# A minibinder against ribonuclease VapC

The target is ribonuclease VapC from Streptosporangiaceae.

Target sequence: MTATLLDTGPLIAVVDRDDKHHASCVRLLEELEGPLLLPPTVLIEAGWTINRHMGPRVHAQFLDLVTEEFELVDLLSADVRRMAELVRAYRDARLDPADVSVVAIAERLDVTQIATLDRRDFTFIRPRHVPAFTLLPELLG

Starting minibinder: MRDDRDSERLQDELFDFMSELRRRRDRRGDRGDDREARRRLRRLQRRLERRADSWIGRLMLFLLRRFARRFRFRFRDR

Predicted structure:
């Protein structure tokens, strides 16, 4: 089954009814059959948002629940070195650090699918393991 | 405050349900009584739908629905 790496956007969208992508992200992530891989950078970024807007009690519940269907993956020293290379190579893009970590992990794990609501960084970066990422959900419009 | 305790009880119930079904799947030959599991699933889902105006209720509902979809492909081969 095909694994999918998660960016912060879809993770927050499934819990935020007011997000205009709420329904499409719920549908996407419910229907994907393979593992949903959660980088620790994305976990921290989501946690920061939740703690700031909803407080520490809700943040703790998120942490209790997130590993039930999301698989935490490691960020290795080699990934961080690769992130530095990407940041230097794409200086003009002002890449989001979480996105850069997702790319580095994807290359290491040979993962080709990324769930994201902001395609910009993943479109700019030419990954070294595939010609292009498959970005989900498929946004037409 | 009352919503917090309800949420924690639902969280515990969700964990218990998922743990029990995972244990059943690990036992070979346990294909009986999936109707009871489906009834428990529907009851839990309905309770979570009534809490879906909170973000934690929505997270739990999402987790339950995804769990159920993946587990359903392994219940019975009909």
């Amino acid at each position: 089954m095909t694994a999918t790496l998660l960016d912060t956007g879809p993770l927050i969208a499934v819990v935020d009814r007011d997000d205009k992508h709420h329904a499409s992200c719920v549908r996407l992530l419910e229907e994907l059959e393979g593992p949903l891989l959660l980088p620790p950078t994305v976990l921290i970024e989501a946690g920061w948002t939740i703690n700031r807007h909803m407080g520490p009690r809700v943040h703790a519940q998120f942490l209790d629940l997130v590993t039930e269907e999301f698989e935490l993956v490691d960020l290795l020293s080699a990934d961080v070195r690769r992130m530095a290379e990407l940041v230097r190579a794409y200086r003009d893009a002002r890449l989001d650090p979480a996105d850069v970590s997702v790319v580095a992990i994807a290359e290491r794990l040979d993962v080709t699918q990324i769930a994201t609501l902001d395609r910009r960084d993943f479109t700019f970066i030419r990954p070294r393991h595939v010609p292009a990422f498959t970005l989900l959900p498929e946004l037409l419009g | 405050m009352r919503d917090d305790r309800d949420s924690e009880r639902l969280q515990d119930e969700l964990f218990d349900f998922m743990s029990e079904l995972r244990r059943r799947r690990d036992r070979r030959g346990d294909r009986g009584d999936d109707r009871e599991a489906r009834r428990r699933l529907r009851r839990l889902q309905r309770r979570l739908e009534r809490r879906a105006d909170s973000w934690i209720g929505r997270l739990m509902l999402f987790l339950l629905r995804r769990f159920a979809r993946r587990f359903r492909f392994r219940f019975r081969d009909r």

The structures and outcomes described here are computed predictions, plausible but untested by experiment.

## Variant 1: R74Y

R74Y comes out about level with the starting design in the prediction. Position 74 lies in a loop near the binder's C-terminus, and neither arginine nor tyrosine makes a steady contact with the target from there. The starting design remains the incumbent.

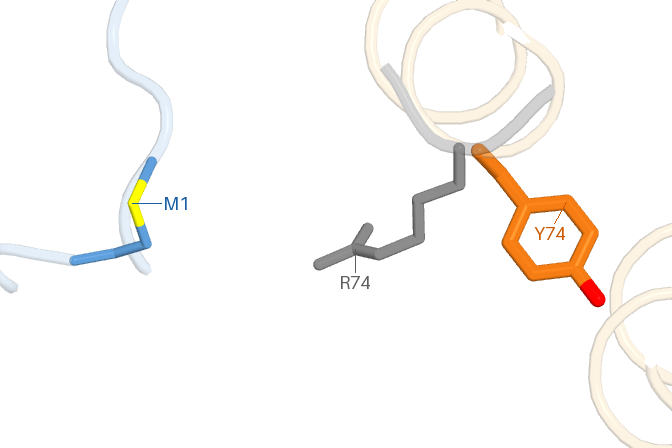
R74Y near target M1, with the old side chain in gray, the new one in orange and target residues in blue. The close-ups each come from a single predicted structure, whose polar contacts are dashed; the text counts only contacts that most of the models share.

## Variant 2: A52P/F67E

With A52P/F67E, the design falls behind in the prediction and is dropped. Binder A52, in a loop, only grazes target R17, while F67, in helix 3, brushes target E69. The variant has no reliable docked position. Proline may constrain the loop, or glutamate may be repelled by target E69, but the two effects cannot be separated.

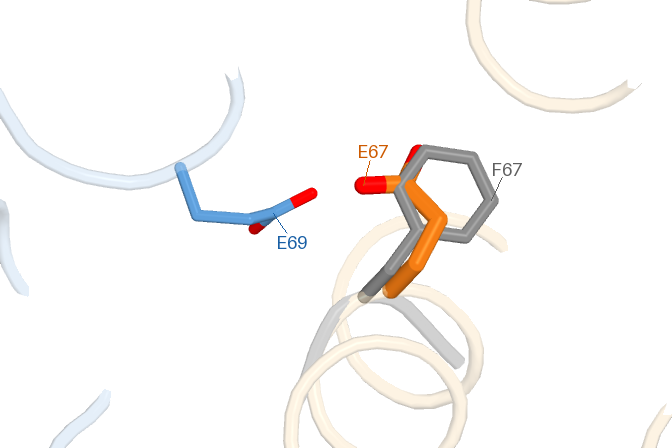
The F67E substitution beside target E69.

## Variant 3: F62K

F62K comes out behind the incumbent in the prediction. Binder F62 projects from helix 3 onto target L29, E30 and F70, and with lysine there the model cannot place the binder with confidence. Although lysine could in principle pair with E30, this largely nonpolar patch probably needs the broad face of a ring. The phenylalanine stays.

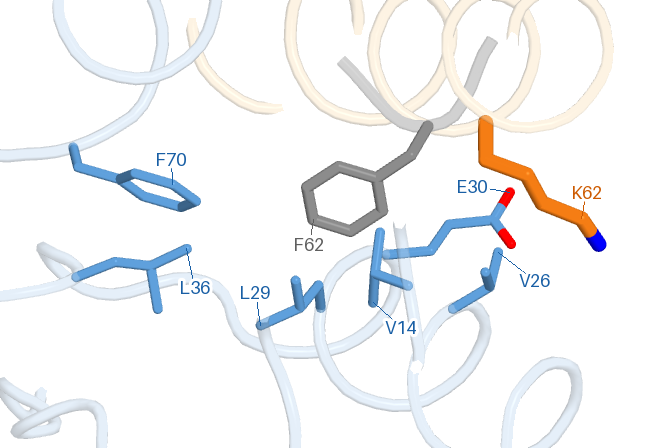
F62K among target V14, V26, L29, E30, L36 and F70.

## Variant 4: A52D

The prediction for A52D is essentially unchanged, and the incumbent stands. An aspartate in this binder loop might be expected to pair with target R17, but it only grazes that residue, as alanine does. Opposite charges can be neighbours without forming a salt bridge.

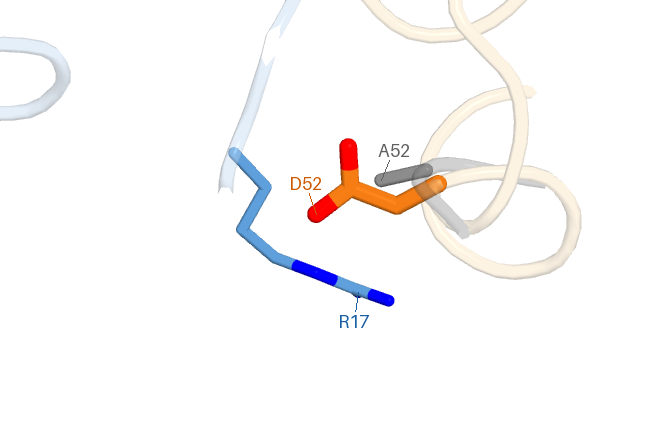
A52D next to target R17.

## Variant 5: W55P

W55P comes out ahead in the prediction and becomes the incumbent. Binder W55, in the loop leading into helix 3, lies against target V15, I50 and M54. Proline still meets V15 and M54 but no longer reaches I50, so extra contact does not explain the gain. Proline restricts the backbone and is often favorable at the start of a helix, so it may help set up helix 3 for docking.

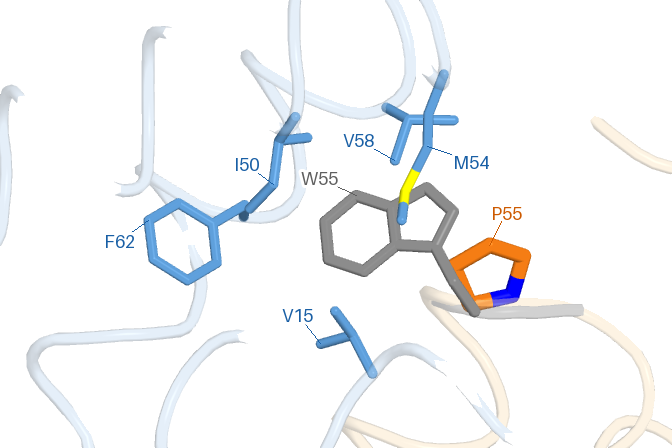
W55P with target V15, I50, M54, V58 and F62.

## Variant 6: R22K/F67L

R22K/F67L trails the new incumbent in the prediction and is not kept. Binder R22, in helix 1, forms salt bridges with target E68 and E69 and a hydrogen bond to the E68 backbone, whereas F67 has only its marginal contact with E69. No dependable binding mode emerges for the variant. Lysine keeps the charge but lacks the guanidinium group that lets arginine bond in several directions, though the leucine could equally be responsible.

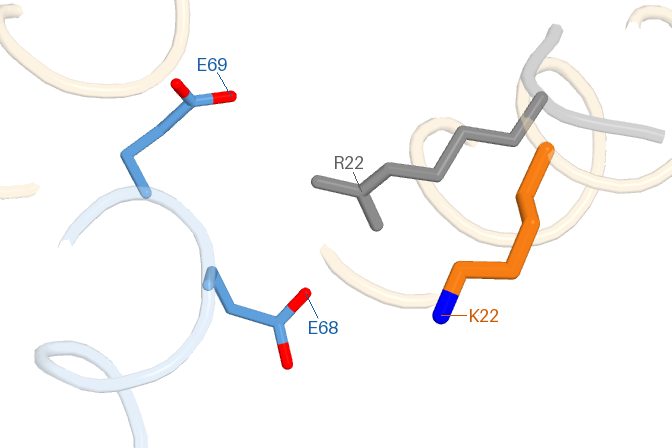
The R22K substitution facing target E68 and E69.

## Variant 7: D4N/R66V

D4N/R66V lands far behind in the prediction and is discarded. Binder D4, in helix 1, forms a salt bridge with target R57. Binder R66, in helix 3, hydrogen-bonds to the backbone of target L29, L32 and G34, rests on L36 and pairs with E69. The variant's placement is uncertain. Asparagine removes the charge at position 4, and valine has neither the reach nor the donors of arginine. The latter looks the heavier loss, but neither is tested alone.

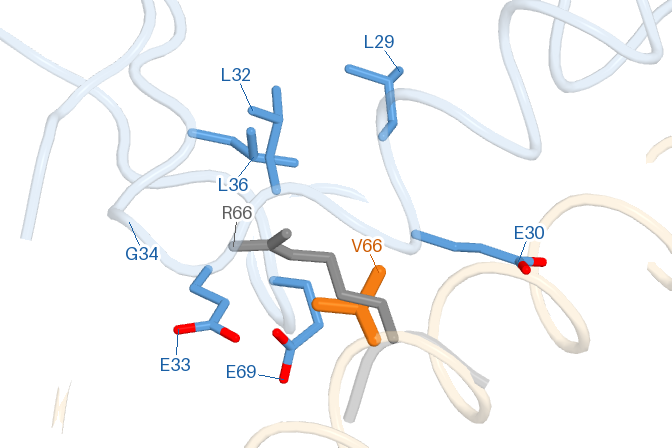
R66V, laid onto the earlier design's pose, with target L29, E30, L32, E33, G34, L36 and E69.

## Variant 8: F67Y

On its own, F67Y comes out behind in the prediction, leaving the incumbent in place. Only a hydroxyl is added, to a binder ring that hardly meets target E69, yet the docking becomes unreliable. The contacts do not explain this. The phenylalanine may matter to the binder's own packing.

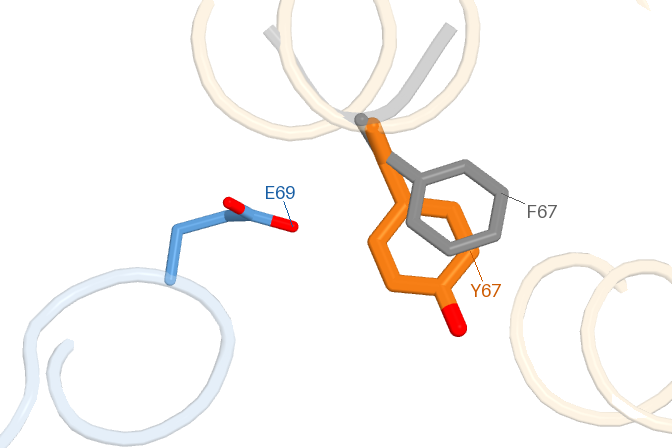
F67Y alongside target E69.

## Variant 9: L63G

L63G puts the design far behind in the prediction and is rejected. Binder L63 sits in the middle of helix 3, against target L65, E69 and F70, and the glycine variant finds no well-defined position on the target. Glycine removes the whole side chain and is a poor helix former, so it probably both leaves a gap and loosens the helix.

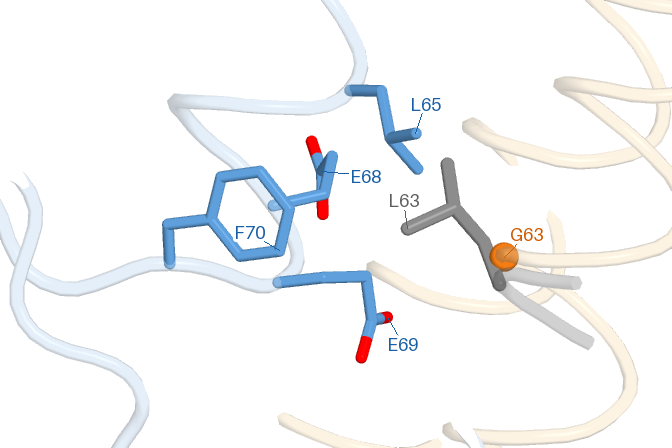
L63G opposite target L65, E68, E69 and F70.

## Variant 10: S54D/L59F

S54D/L59F moves ahead in the prediction, and both substitutions are carried forward. In the binder loop, S54 has no steady partner, whereas D54 forms a salt bridge with target R57. In helix 3, L59 contacts target V15, F62 and L65, and F59 retains these while extending to V14, V66 and F70.

The larger ring appears to fill this hydrophobic surface more completely, although the new salt bridge may share the credit. The pair comes out ahead even though binder L63 loses touch with target F70 and binder R69 loses a hydrogen bond to the backbone of target E30.

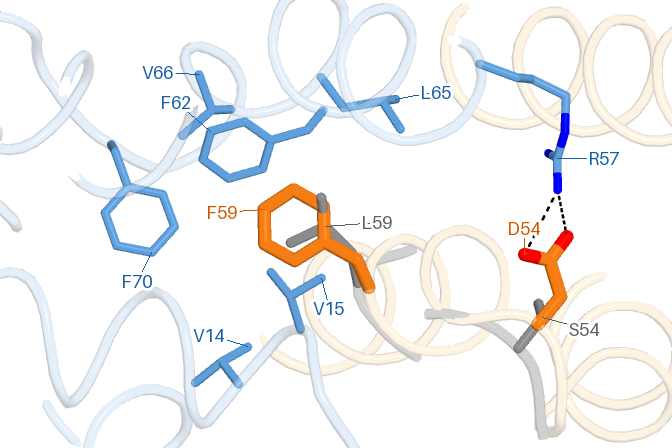
S54D/L59F with target V14, V15, R57, F62, L65, V66 and F70.

## Variant 11: R58Y/F59Q

The prediction places R58Y/F59Q far behind the incumbent, which is retained. Binder R58, in helix 3, lies against target R17 despite their like charges, and F59 covers the hydrophobic surface just described. The variant cannot be docked convincingly. Tyrosine would remove the repulsion, but glutamine brings a polar amide to a site lined with valine, leucine and phenylalanine. That mismatch is the likelier cause, though it is not isolated.

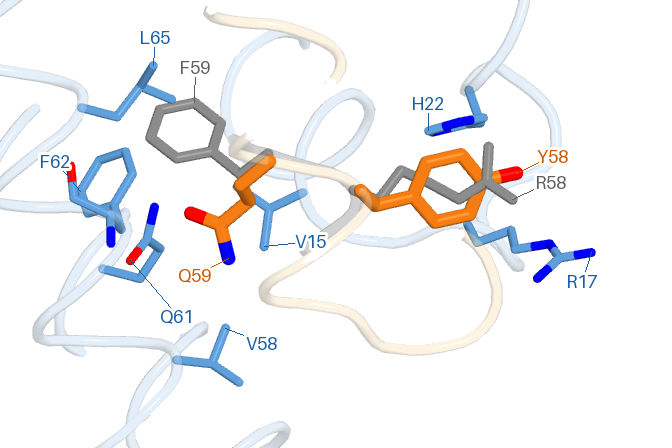
R58Y/F59Q with target V15, R17, H22, V58, Q61, F62 and L65.

## Variant 12: F15R

F15R comes out ahead in the prediction and takes over as the incumbent. Binder F15, in helix 1, lies across target D64, L65 and E68, a mostly acidic spot for an aromatic ring. Arginine gives up D64, keeps contact with L65 and E68, and adds a salt bridge to E68. Its aliphatic stem and charged tip seem well matched to this mixed surface.

The binder's loop also adjusts. Its D54 backbone gains a hydrogen bond to target R17, its P55 shifts from target M54 to V58, and the close approach of like charges between binder R58 and target R17 disappears.

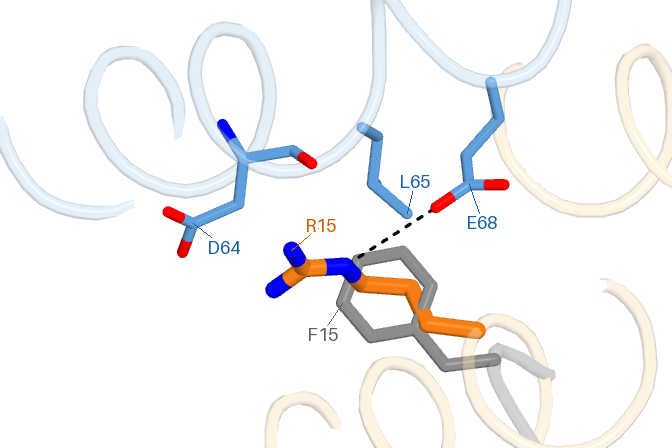
F15R against target D64, L65 and E68.

## Variant 13: S7A/R65Q

S7A/R65Q comes out behind in the prediction, and neither substitution is adopted. Binder S7, in helix 1, hydrogen-bonds to target R57 and Q61, while alanine merely brushes Q61. In helix 3, glutamine at binder position 65 rests on target E30 just as arginine does. The backbones of binder D53 and D54 also lose their hydrogen bonds to target R17, although D53 gains a salt bridge to it. The missing serine hydroxyl is the more obvious suspect, but this pair cannot establish that.

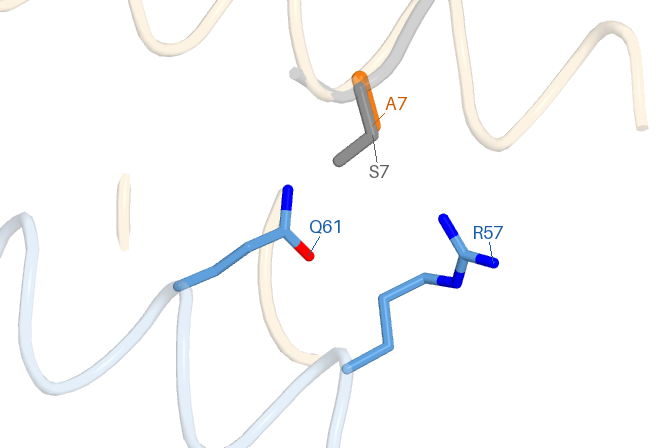
The S7A substitution near target R57 and Q61.

## Variant 14: D4A/E36A

D4A/E36A makes little difference in the prediction, so the incumbent is unchanged. Binder position 36, in helix 2, has no steady target contact either way. Binder A4 still touches target R57 but cannot form a salt bridge, and binder S7 and D54 lose their bonds to R57 as well. These links to R57 therefore seem dispensable, which points further toward R66V as the main problem in D4N/R66V.

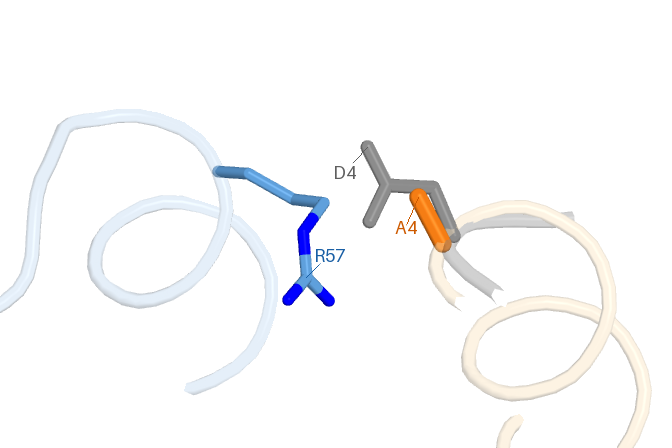
The D4A substitution beside target R57.

## Variant 15: D6I

D6I runs about even with the incumbent in the prediction and is not taken up. This helix 1 position makes no steady contact with the target as aspartate or isoleucine, so the new hydrophobic side chain has nothing there to cover. Binder I56 loses its contact with target F62, at no evident cost.

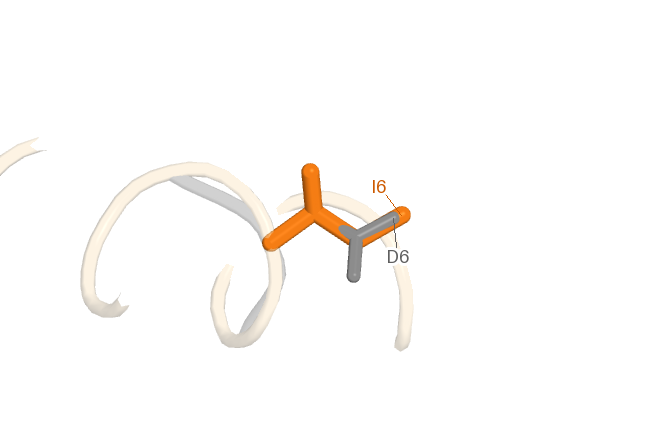
D6I, with no target residue close enough to be drawn.

## Variant 16: F67W

With F67W the design drops behind in the prediction, and phenylalanine is kept. Tryptophan makes fuller contact with target E69, but binder R22 loses its salt bridge to that glutamate, and binder S7 loses its hydrogen bond to target R57. The indole may crowd R22 here. More generally, every variant that replaces binder F67 falls behind, suggesting a structural role that its slight target contact does not reveal.

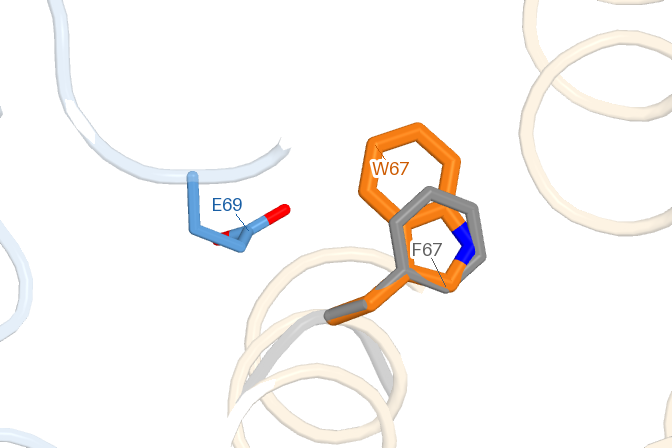
F67W next to target E69.

## Variant 17: S7A

S7A alone comes out behind in the prediction and is set aside. Binder position 7 again loses its hydrogen bonds to target R57 and Q61. Binder Q11 also loses its bond to target Q61, the backbones of binder A52 and D53 let go of target R17, and binder R58 moves close to that like charge.

This substitution is thus enough to account for the setback in S7A/R65Q. Since the serine's bond to R57 is lost without penalty in D4A/E36A, its bond to Q61 is probably the more important one.

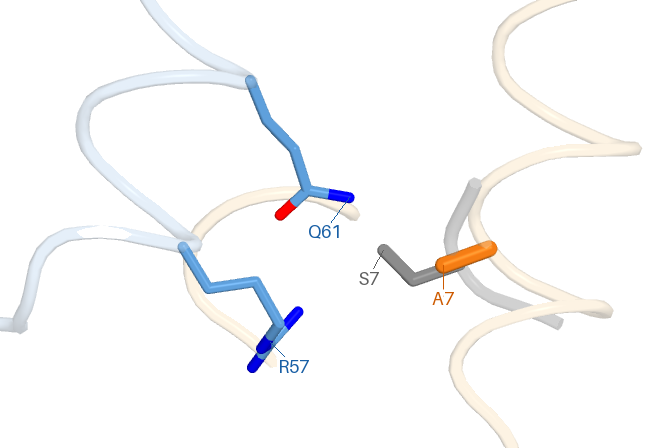
S7A with target R57 and Q61.

## The resulting design

The best design carries F15R/S54D/W55P/L59F and comes out far ahead of the starting design in the prediction, with a confidently modelled interface.

Final sequence: MRDDRDSERLQDELRDFMSELRRRRDRRGDRGDDREARRRLRRLQRRLERRADDPIGRFMLFLLRRFARRFRFRFRDR

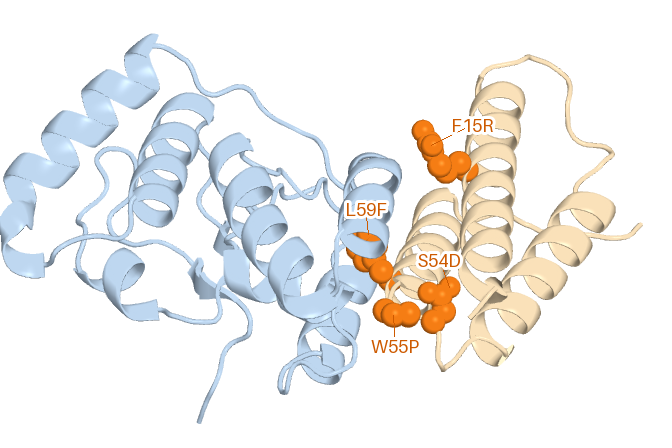
The final complex, with the target in pale blue, the binder in pale orange and the side chains that differ from the start as orange spheres.

## What this target wants from a binder

The predictions favor a hydrophobic core supplied by binder helix 3. Binder F59 covers target V14, V15, F62, L65, V66 and F70, binder F62 covers target V26, L29, E30 and F70, and binder L63 rests on target L65 and E69. These positions appear to need substantial nonpolar side chains, and variants that put glutamine, lysine or glycine into this core fall behind.

Along the acidic edge, the predictions favor arginine. Binder R15 and R22 pair with target E68, while binder R22, R66 and R70 pair with target E69. Binder R66 also reaches the target backbone at L29, L32 and G34, which a short nonpolar residue could not do.

Elsewhere, the modelled interface benefits from serine at binder position 7, bonded to target Q61, and from proline at position 55, leading into helix 3. Binder D54 complements target R57, though its separate value is unproven. Replacing binder F67 is best avoided, even with another aromatic residue, and the substitutions tried at positions 6, 36 and 74, which lack steady target contacts, bring no predicted gain.